Substitutions in an antibody Fv against an SCP2 domain-containing protein

The target was an SCP2 domain-containing protein from Nocardiaceae: MPFVDTERFTEALNLDPEFKIAARFWDAIIRLEIGDETYILVVREGRLKSMAPPAGNNFMTVSRNYDIEVSAPAEEWNRFFQRVPRPFYQDLFSAISRHNFRYGGDMKMFFAYYAALRRLFDFMRSYTRVAEEAK

The starting Fv, numbered sequentially along each chain, was: VH: QVELVQSGAEVKKPGESLKISCKGSGYPFALIVLGWVRQAPGKGLEWMGEIFPSSSELEYSPSFQGQVTISADKSISTAYLQWSSLKASDTAMYYCARFGDSNDDEDYWGQGTLVTVSS VL: DIALTQPASVSGSPGQSITISCTGTSSDAEYFDGISWYQQHPGKAPKLMIYEDSKRPSGVSNRFSGSKSGNTASLTISGLQAEDEADYYCSSLHYREGVWVFGGGTKLTVL

Structure prediction before any mutation:
């Protein structure tokens, strides 16, 4: 199943000038579900401050404190994170439209920071190990 | 709610070019995967291809690869279906459509654009 | 070969039930992701009746039901009415090829 190298991803993303520009006014808490694994991403002032599992049993409280949510089964993320994904697995929003990807939360924020979100997931792909697609 | 409005009917001769349009509203257009479906007179539905305007991700049915061009201009919320040289066999009704997904299970279809190609 | 095969026509009398089949080729069965059914009256755009094999959109009569067993999906219309006379298409996304496929269509006649 997909394995995100969260430390290397965070370091690389924060050095990317394109992300810094696209996210410079973005303050967000993002809930990301990769199959059964949950990560909370904290974005502040053009930087990804952290990407970590939710602490303890405060899960339900965190659900009230996030701005946007993205989720999909692990096999869908495995297709999304391929080195060369098939069409409509190459962009988060096309995957949401065509495949079993879900999003929720603040729609205005989703649209306003689309360029930053796209860049974030493009970088995450480079730091995520996946099983090779047999089919 | 998505609304899809297509350009009007066309009457053309073989060899002429044509570009028909589908204008979307009621949802951010750049975030809609928008497809084109052909229906020849008295025939069934045929999926031609679809586009995601934000990334320009694009897929064609093998039956239509190289025969039409699908494109979009997200600044005016419009998708296009285009022929460089029409054939009589291109006579059909053409629909644009947004097929439902796991977040919004409703389909949205344009009203159709009738294209007639006769010599 | 990417295909969904439907009978060309079916017929029934008012009040009866009928079933329309939709069969994928056996080599492609594992690559279709959820079957949808569309109703089309003459001169109109298709209307979604069933999605994800058996789910009905809001506003669609419970006289329409869908099922799938192995390589064959079925649309069942109970309590046939004159207004059900239309063309019916099955459709699905063929995951491996990344393309949508429509069946050839079935003309339902209500006698």
């Amino acid at each position: 199943m997909p394995f995100v190298d969260t430390e290397r991803f965070t370091e690389a993303l924060n050095l990317d000038p394109e992300f810094k520009i696209a996210a410079r006014f973005w303050d967000a808490i993002i809930r990301l579900e990769i199959g059964d694994e949950t990560y909370i991403l904290v974005v502040r002032e053009g930087r990804l401050k952290s990407m970590a599992p939710p602490a303890g049993n405060n899960f339900m409280t965190v659900s009230r404190n996030y701005d946007i949510e993205v989720s999909a089964p692990a096999e869908e993320w495995n297709r999304f994170f391929q080195r060369v994904p098939r069409p409509f697995y190459q962009d988060l929003f096309s995957a949401i439209s065509r495949h079993n990807f879900r999003y929720g939360g603040d729609m205005k924020m989703f649209f306003a920071y689309y360029a930053a979100l796209r860049r974030l997931f493009d970088f995450m792909r480079s730091y995520t190990r996946v099983a090779e697609e047999a089919k | 709610q998505v609304e899809l409005v297509q350009s009007g009917a066309e009457v053309k001769k073989p060899g002429e070019s044509l570009k028909i349009s589908c204008k979307g509203s009621g949802y951010p257009f750049a975030l809609i995967v928008l497809g084109w479906v052909r229906q020849a007179p008295g025939k069934g539905l045929e999926w031609m291809g679809e586009i995601f305007p934000s990334s320009s991700e694009l897929e064609y049915s093998p039956s239509f690869q190289g025969q039409v061009t699908i494109s979009a201009d997200k600044s005016i919320s419009t998708a296009y279906l285009q022929w460089s040289s029409l054939k009589a066999s291109d006579t059909a009704m053409y629909y644009c459509a947004r097929f439902g997904d796991s977040n919004d299970d409703e389909d949205y279809w344009g009203q159709g654009t009738l294209v007639t190609v006769s010599s | 070969d990417i295909a969904l095969t439907q009978p060309a026509s079916v017929s029934g009398s008012p009040g009866q039930s009928i079933t329309i089949s939709c069969t994928g080729t056996s080599s492609d069965a594992e690559y279709f992701d959820g079957i949808s059914w569309y109703q089309q009256h003459p001169g109109k755009a298709p209307k979604l009746m069933i999605y994800e094999d058996s789910k009905r959109p809001s506003g669609v009569s419970n006289r329409f039901s869908g099922s799938k067993s192995g390589n064959t999906a079925s649309l069942t219309i109970s309590g046939l009415q004159a207004e059900d006379e239309a063309d019916y298409y099955c459709s699905s996304l063929h995951y491996r090829e990344g393309v949508w496929v429509f069946g050839g269509g079935t003309k339902l006649t209500v006698l």

All structures and binding outcomes described here were predicted by computation, not measured.

The first variant had phenylalanine in place of heavy Ile51, which only grazed target Phe88. The modelled interaction became weaker. No reliable pose emerged, and so marginal an original contact did not explain the loss.

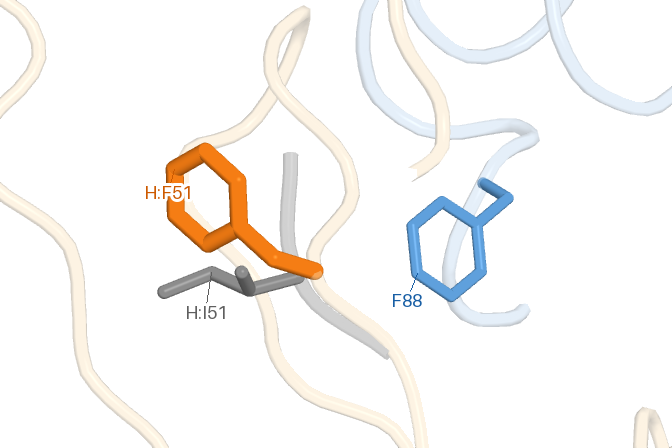
Phenylalanine in place of heavy Ile51 is overlaid near target Phe88, with the old side chain gray, the new one orange and the target residue blue. These views use one predicted model apiece and draw its polar contacts as dashes; only those that persist from model to model count as bonds in the text.

Heavy Glu57 lay against target Phe88 and Gln90, hydrogen bonding to their backbones and to target Ser94. Aspartate in its place gave a weaker modelled interaction. The binder could not be placed with confidence. Since aspartate kept the charge, side-chain geometry may have mattered more.

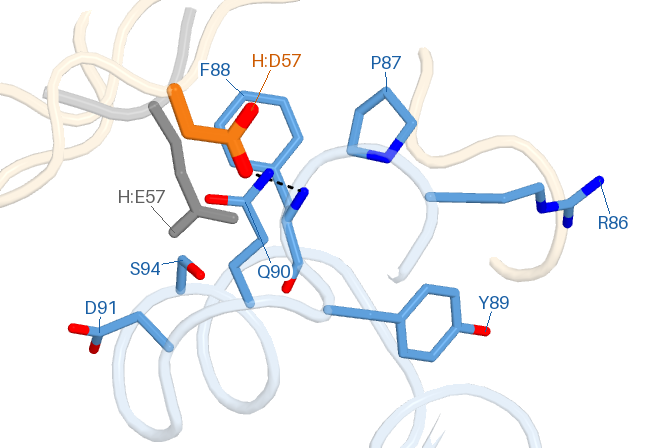
Aspartate in place of heavy Glu57 is shown with target Phe88, Gln90 and Ser94.

Leucine in place of heavy Glu57 set a hydrocarbon at the same hydrogen-bonding position. This weakened the modelled interaction and left the pose uncertain. A wholly nonpolar group may have suited the target's polar backbone poorly.

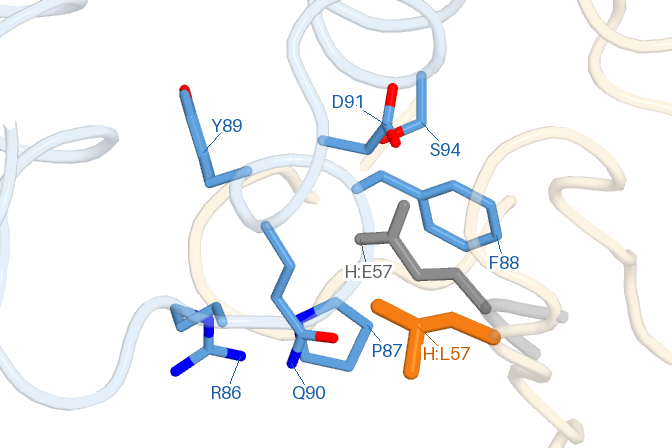
Leucine in place of heavy Glu57 is overlaid near target Phe88, Gln90 and Ser94.

Another variant carried lysine in place of heavy Ser54, a hydrogen-bond partner of target Tyr114. Its modelled interaction was weaker, with no dependable structure. A long, positively charged side chain was perhaps hard to accommodate there.

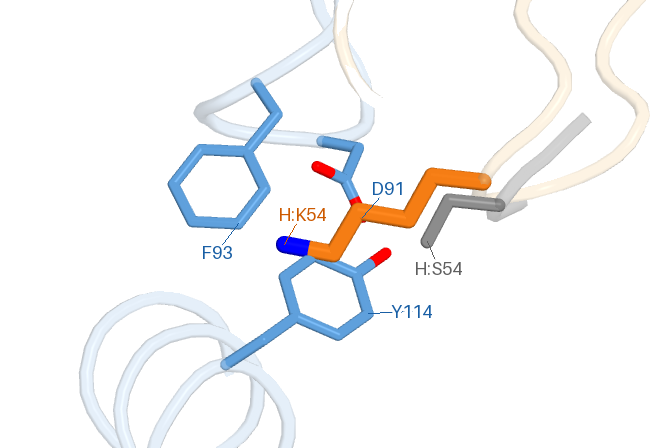
Lysine in place of heavy Ser54 is overlaid near target Asp91, Phe93 and Tyr114.

Heavy Tyr27 had no consistent contact with the target. With lysine in its place, the modelled interaction got weaker and no clear pose was found. Direct contacts offered no explanation, although the ring may have supported its own loop.

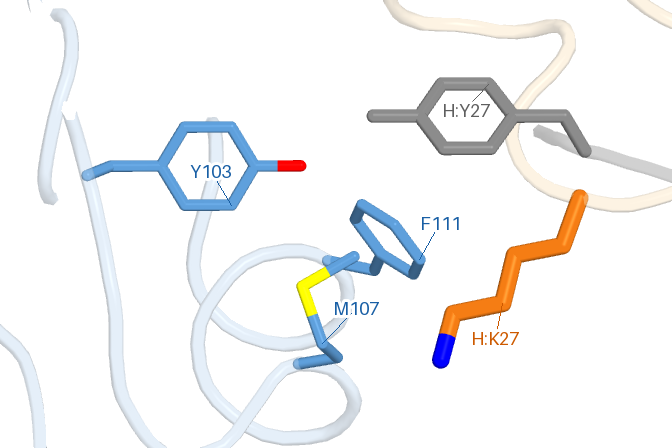
Lysine in place of heavy Tyr27 is overlaid near target Tyr103, Met107 and Phe111.

Tryptophan was put in place of light Leu93, which brushed target Arg98 and His99. The modelled interaction weakened, so the starting Fv remained the working design. The variant's placement was uncertain, possibly because the bulky indole lacked room.

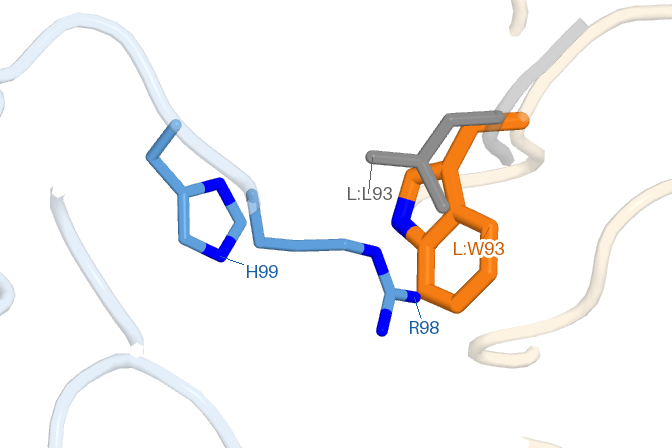
Tryptophan in place of light Leu93 is overlaid near target Arg98 and His99.

Heavy Asn103 rested against target Arg102 and hydrogen bonded to the backbone of target Tyr103. Phenylalanine in its place made the modelled interaction much stronger, and this variant became the working design. The ring sat among target Phe93, Ile96, Tyr103, Phe110 and Phe111, where burial of nonpolar surface probably outweighed the lost hydrogen bond. Among other adjustments, heavy Ile32 met target Phe111 and heavy Asp101 hydrogen bonded to target Ser97, while light Gly98 lost its backbone hydrogen bond to target Arg98.

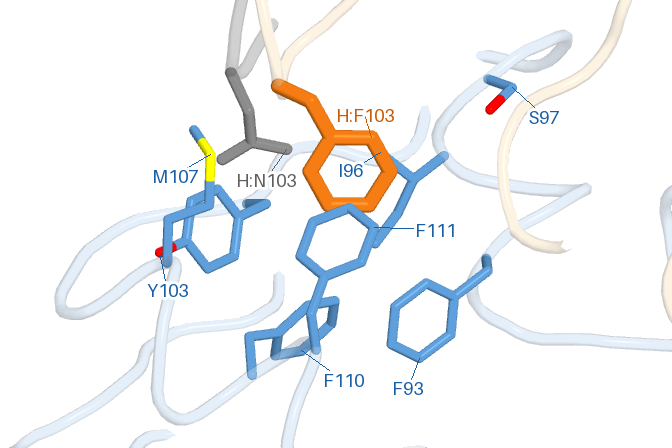
Phenylalanine in place of heavy Asn103 is shown in an overlay with target Phe93, Ile96, Tyr103, Phe110 and Phe111.

Next came leucine in place of heavy Phe52, whose ring contacted target Phe88, Asp91, Phe93 and Ser94. The modelled interaction was far weaker than that of the working design, and no trustworthy pose remained. Hydrophobic character alone apparently could not replace a broad aromatic face.

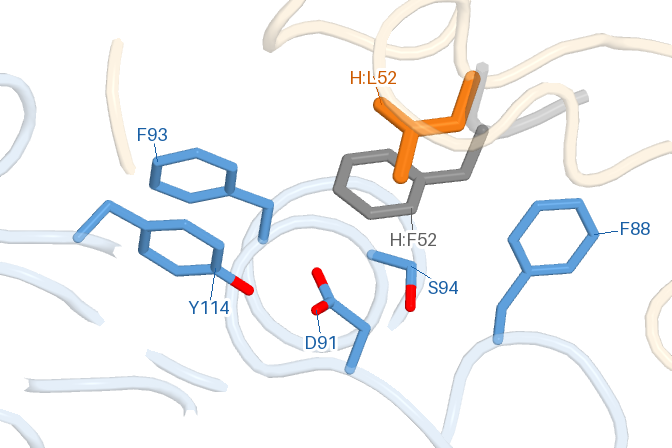
Leucine in place of heavy Phe52 is shown with target Phe88, Asp91, Phe93 and Ser94.

Heavy Pro28 leaned on target Phe111. Asparagine in its place greatly weakened the modelled interaction. The new side chain found no steady partner. Heavy Leu31, Ile32 and Val33 lost their respective contacts with target Tyr114, Phe111 and Ser94, although heavy Ser54 gained a hydrogen bond to target Arg118. Proline may have both supplied nonpolar surface and held the loop in shape.

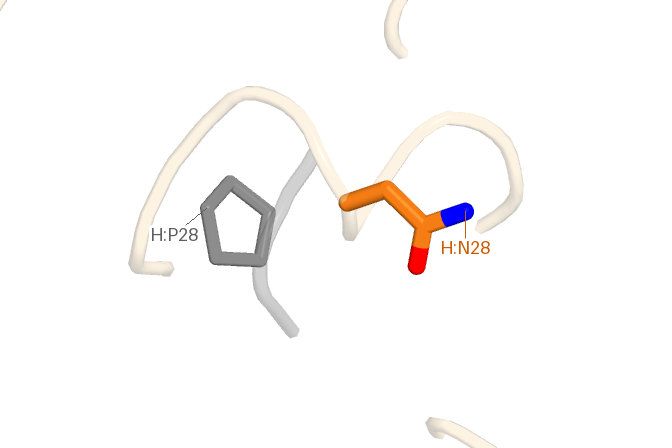
Asparagine in place of heavy Pro28 is shown in an overlay, with no target residue near enough to draw.

Aspartate was then put in place of light Gly98, which at this stage only skimmed target His99. The modelled interaction grew stronger, and the substitution joined the working design. The carboxylate formed a salt bridge with target Arg86, and the backbone hydrogen bond to target Arg98 returned. Light Arg96 also no longer lay close to the like charge of target Arg79. Better charge pairing was the likely benefit, though some heavy-chain contacts shifted too.

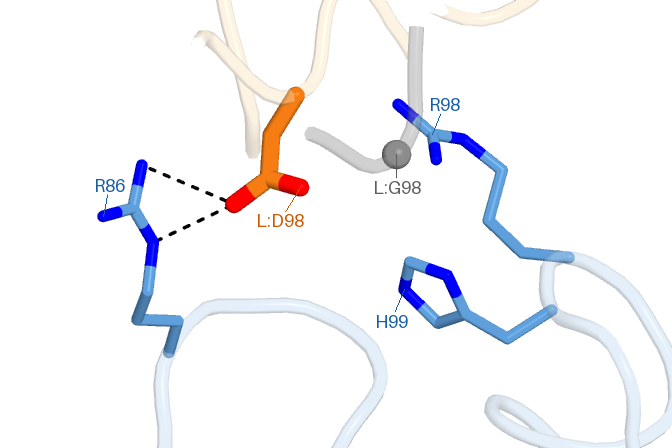
Aspartate in place of light Gly98 is shown with target Arg86, Arg98 and His99.

The next variant had methionine in place of heavy Phe103, the ring lodged in the target's aromatic cluster. A much weaker modelled interaction resulted. Methionine touched all the same residues and target Met107 besides, so its contacts alone did not explain the drop, though heavy Val33 lost a backbone hydrogen bond to target Ser97. A rigid, flat ring probably fitted better than a flexible thioether.

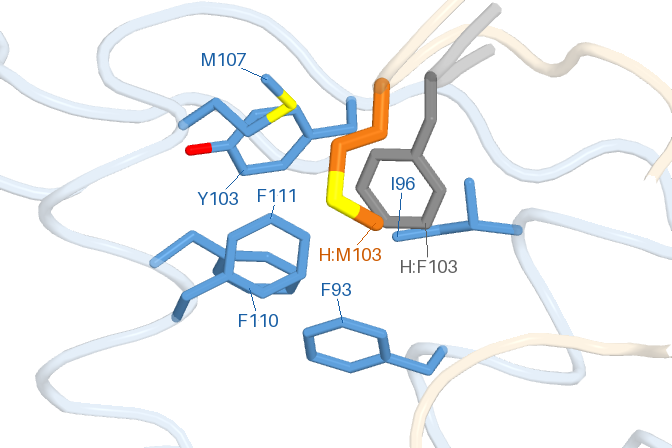
Methionine in place of heavy Phe103 is shown with target Phe93, Ile96, Tyr103, Met107, Phe110 and Phe111.

Threonine was tried in place of heavy Glu57, which still hydrogen bonded to target Ser94 and the backbones of target Phe88 and Gln90. The modelled interaction was essentially unchanged, and the working design kept glutamate. Threonine retained only the packing against target Phe88, so those hydrogen bonds appeared dispensable here. It may have fitted better than aspartate or leucine, or the intervening substitutions may have made the position more tolerant.

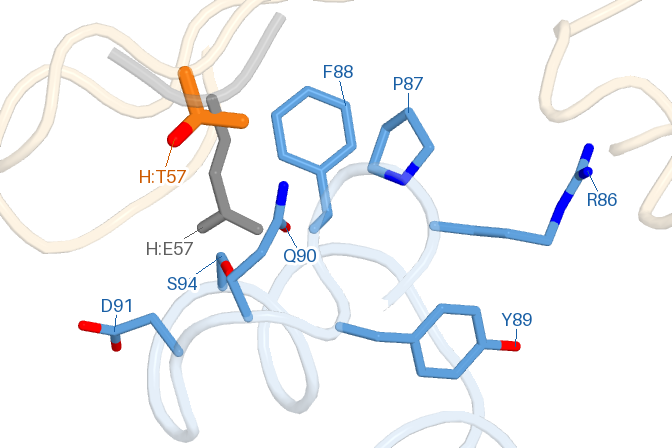
Threonine in place of heavy Glu57 is shown with target Phe88, Gln90 and Ser94.

With glutamate in place of heavy Pro28, the neighbor of target Phe111, the modelled interaction became far weaker. Glutamate hardly reached that ring, and a salt bridge between light Glu52 and target Arg102 disappeared. As with asparagine, a flexible polar residue seemed a poor replacement for proline.

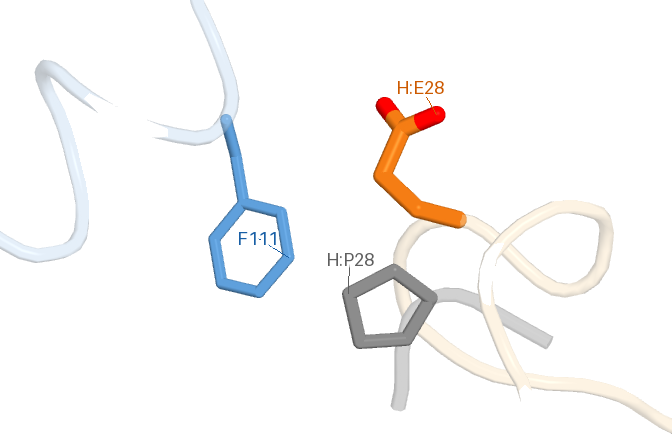
Glutamate in place of heavy Pro28 is shown with target Phe111.

Glutamate was also put in place of heavy Phe103, which lay amid target Ile96 and the surrounding rings. The modelled interaction weakened sharply, and no pose could be assigned with confidence. Burying a charge in that largely nonpolar site was presumably costly.

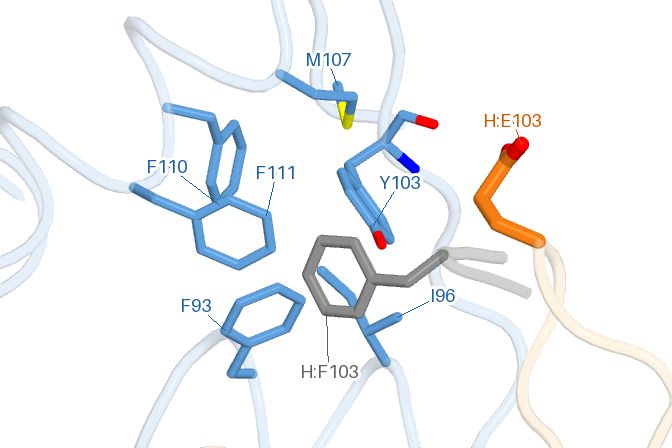
Glutamate in place of heavy Phe103 is shown with target Phe93, Ile96, Tyr103, Phe110 and Phe111.

In the working design, heavy Ser54 made only glancing contact with target Arg118. Phenylalanine in its place strengthened the modelled interaction and was carried forward. The ring lay against target Tyr114 and Arg118, plausibly gaining aromatic packing and a cation–π attraction. The nearby arginine might also explain why positively charged lysine had fared poorly here.

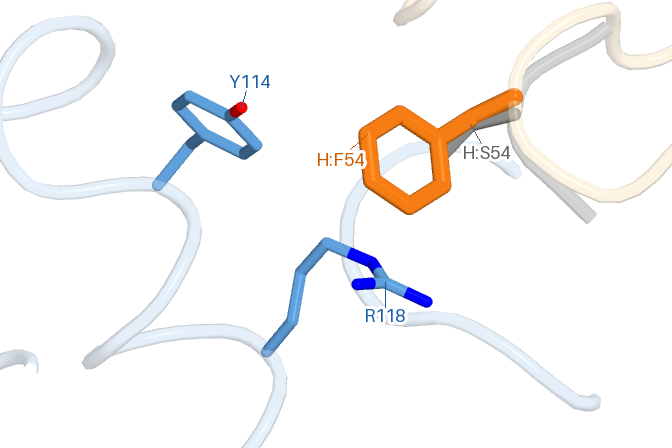
Phenylalanine in place of heavy Ser54 is shown with target Tyr114 and Arg118.

Valine was put in place of heavy Phe52, which still spanned target Phe88, Asp91, Phe93 and Ser94. The modelled interaction got much weaker, and the bound arrangement was uncertain. Like leucine, valine probably could not cover the surface that the ring had occupied.

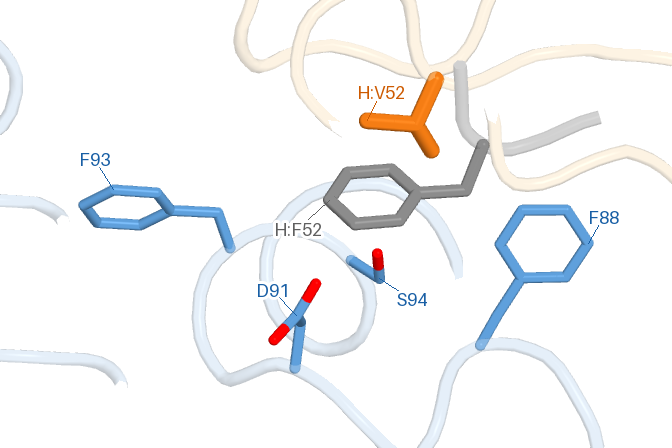
Valine in place of heavy Phe52 is shown with target Phe88, Asp91, Phe93 and Ser94.

The best design of the series had phenylalanine in place of both heavy Asn103 and heavy Ser54, and aspartate in place of light Gly98. Its interface was confidently predicted, and its modelled interaction was far stronger than that of the starting Fv.

Its sequence was: VH: QVELVQSGAEVKKPGESLKISCKGSGYPFALIVLGWVRQAPGKGLEWMGEIFPFSSELEYSPSFQGQVTISADKSISTAYLQWSSLKASDTAMYYCARFGDSFDDEDYWGQGTLVTVSS VL: DIALTQPASVSGSPGQSITISCTGTSSDAEYFDGISWYQQHPGKAPKLMIYEDSKRPSGVSNRFSGSKSGNTASLTISGLQAEDEADYYCSSLHYREDVWVFGGGTKLTVL

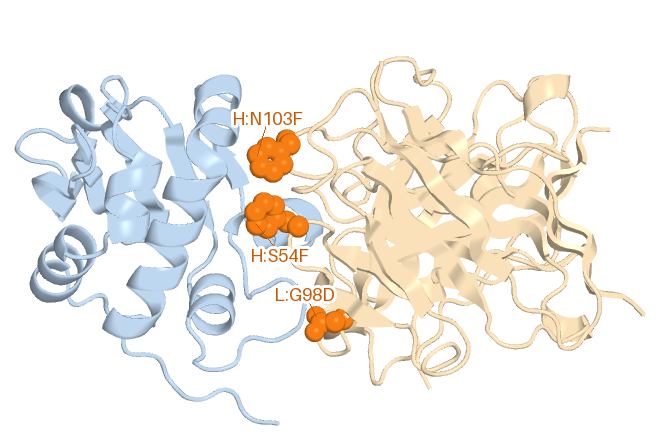
The whole final complex is shown with the target pale blue, the binder pale orange and the side chains that differ from the start as orange spheres.

The predictions favored aromatic rings at three heavy-chain positions: 103, within the cluster of target Phe93, Ile96, Tyr103, Phe110 and Phe111; 52, against target Phe88 and Phe93; and 54, beside target Tyr114 and Arg118. They also favored keeping heavy Pro28 against target Phe111 and placing an acidic residue at light 98 opposite target Arg86. Heavy Glu50 paired with target Arg98, and heavy Leu31 and Val33 added packing, though none of these was varied. Heavy 57 accepted glutamate or, in a later working design, threonine.

The predictions disfavored smaller aliphatic residues at heavy 52, nonaromatic residues at heavy 103, and polar replacements for heavy Pro28. In the starting Fv, they also went against lysine at heavy 27 or 54, aspartate or leucine at heavy 57, and large rings at heavy 51 or light 93. Aromatic bulk thus appeared to help only where the target offered a matching surface.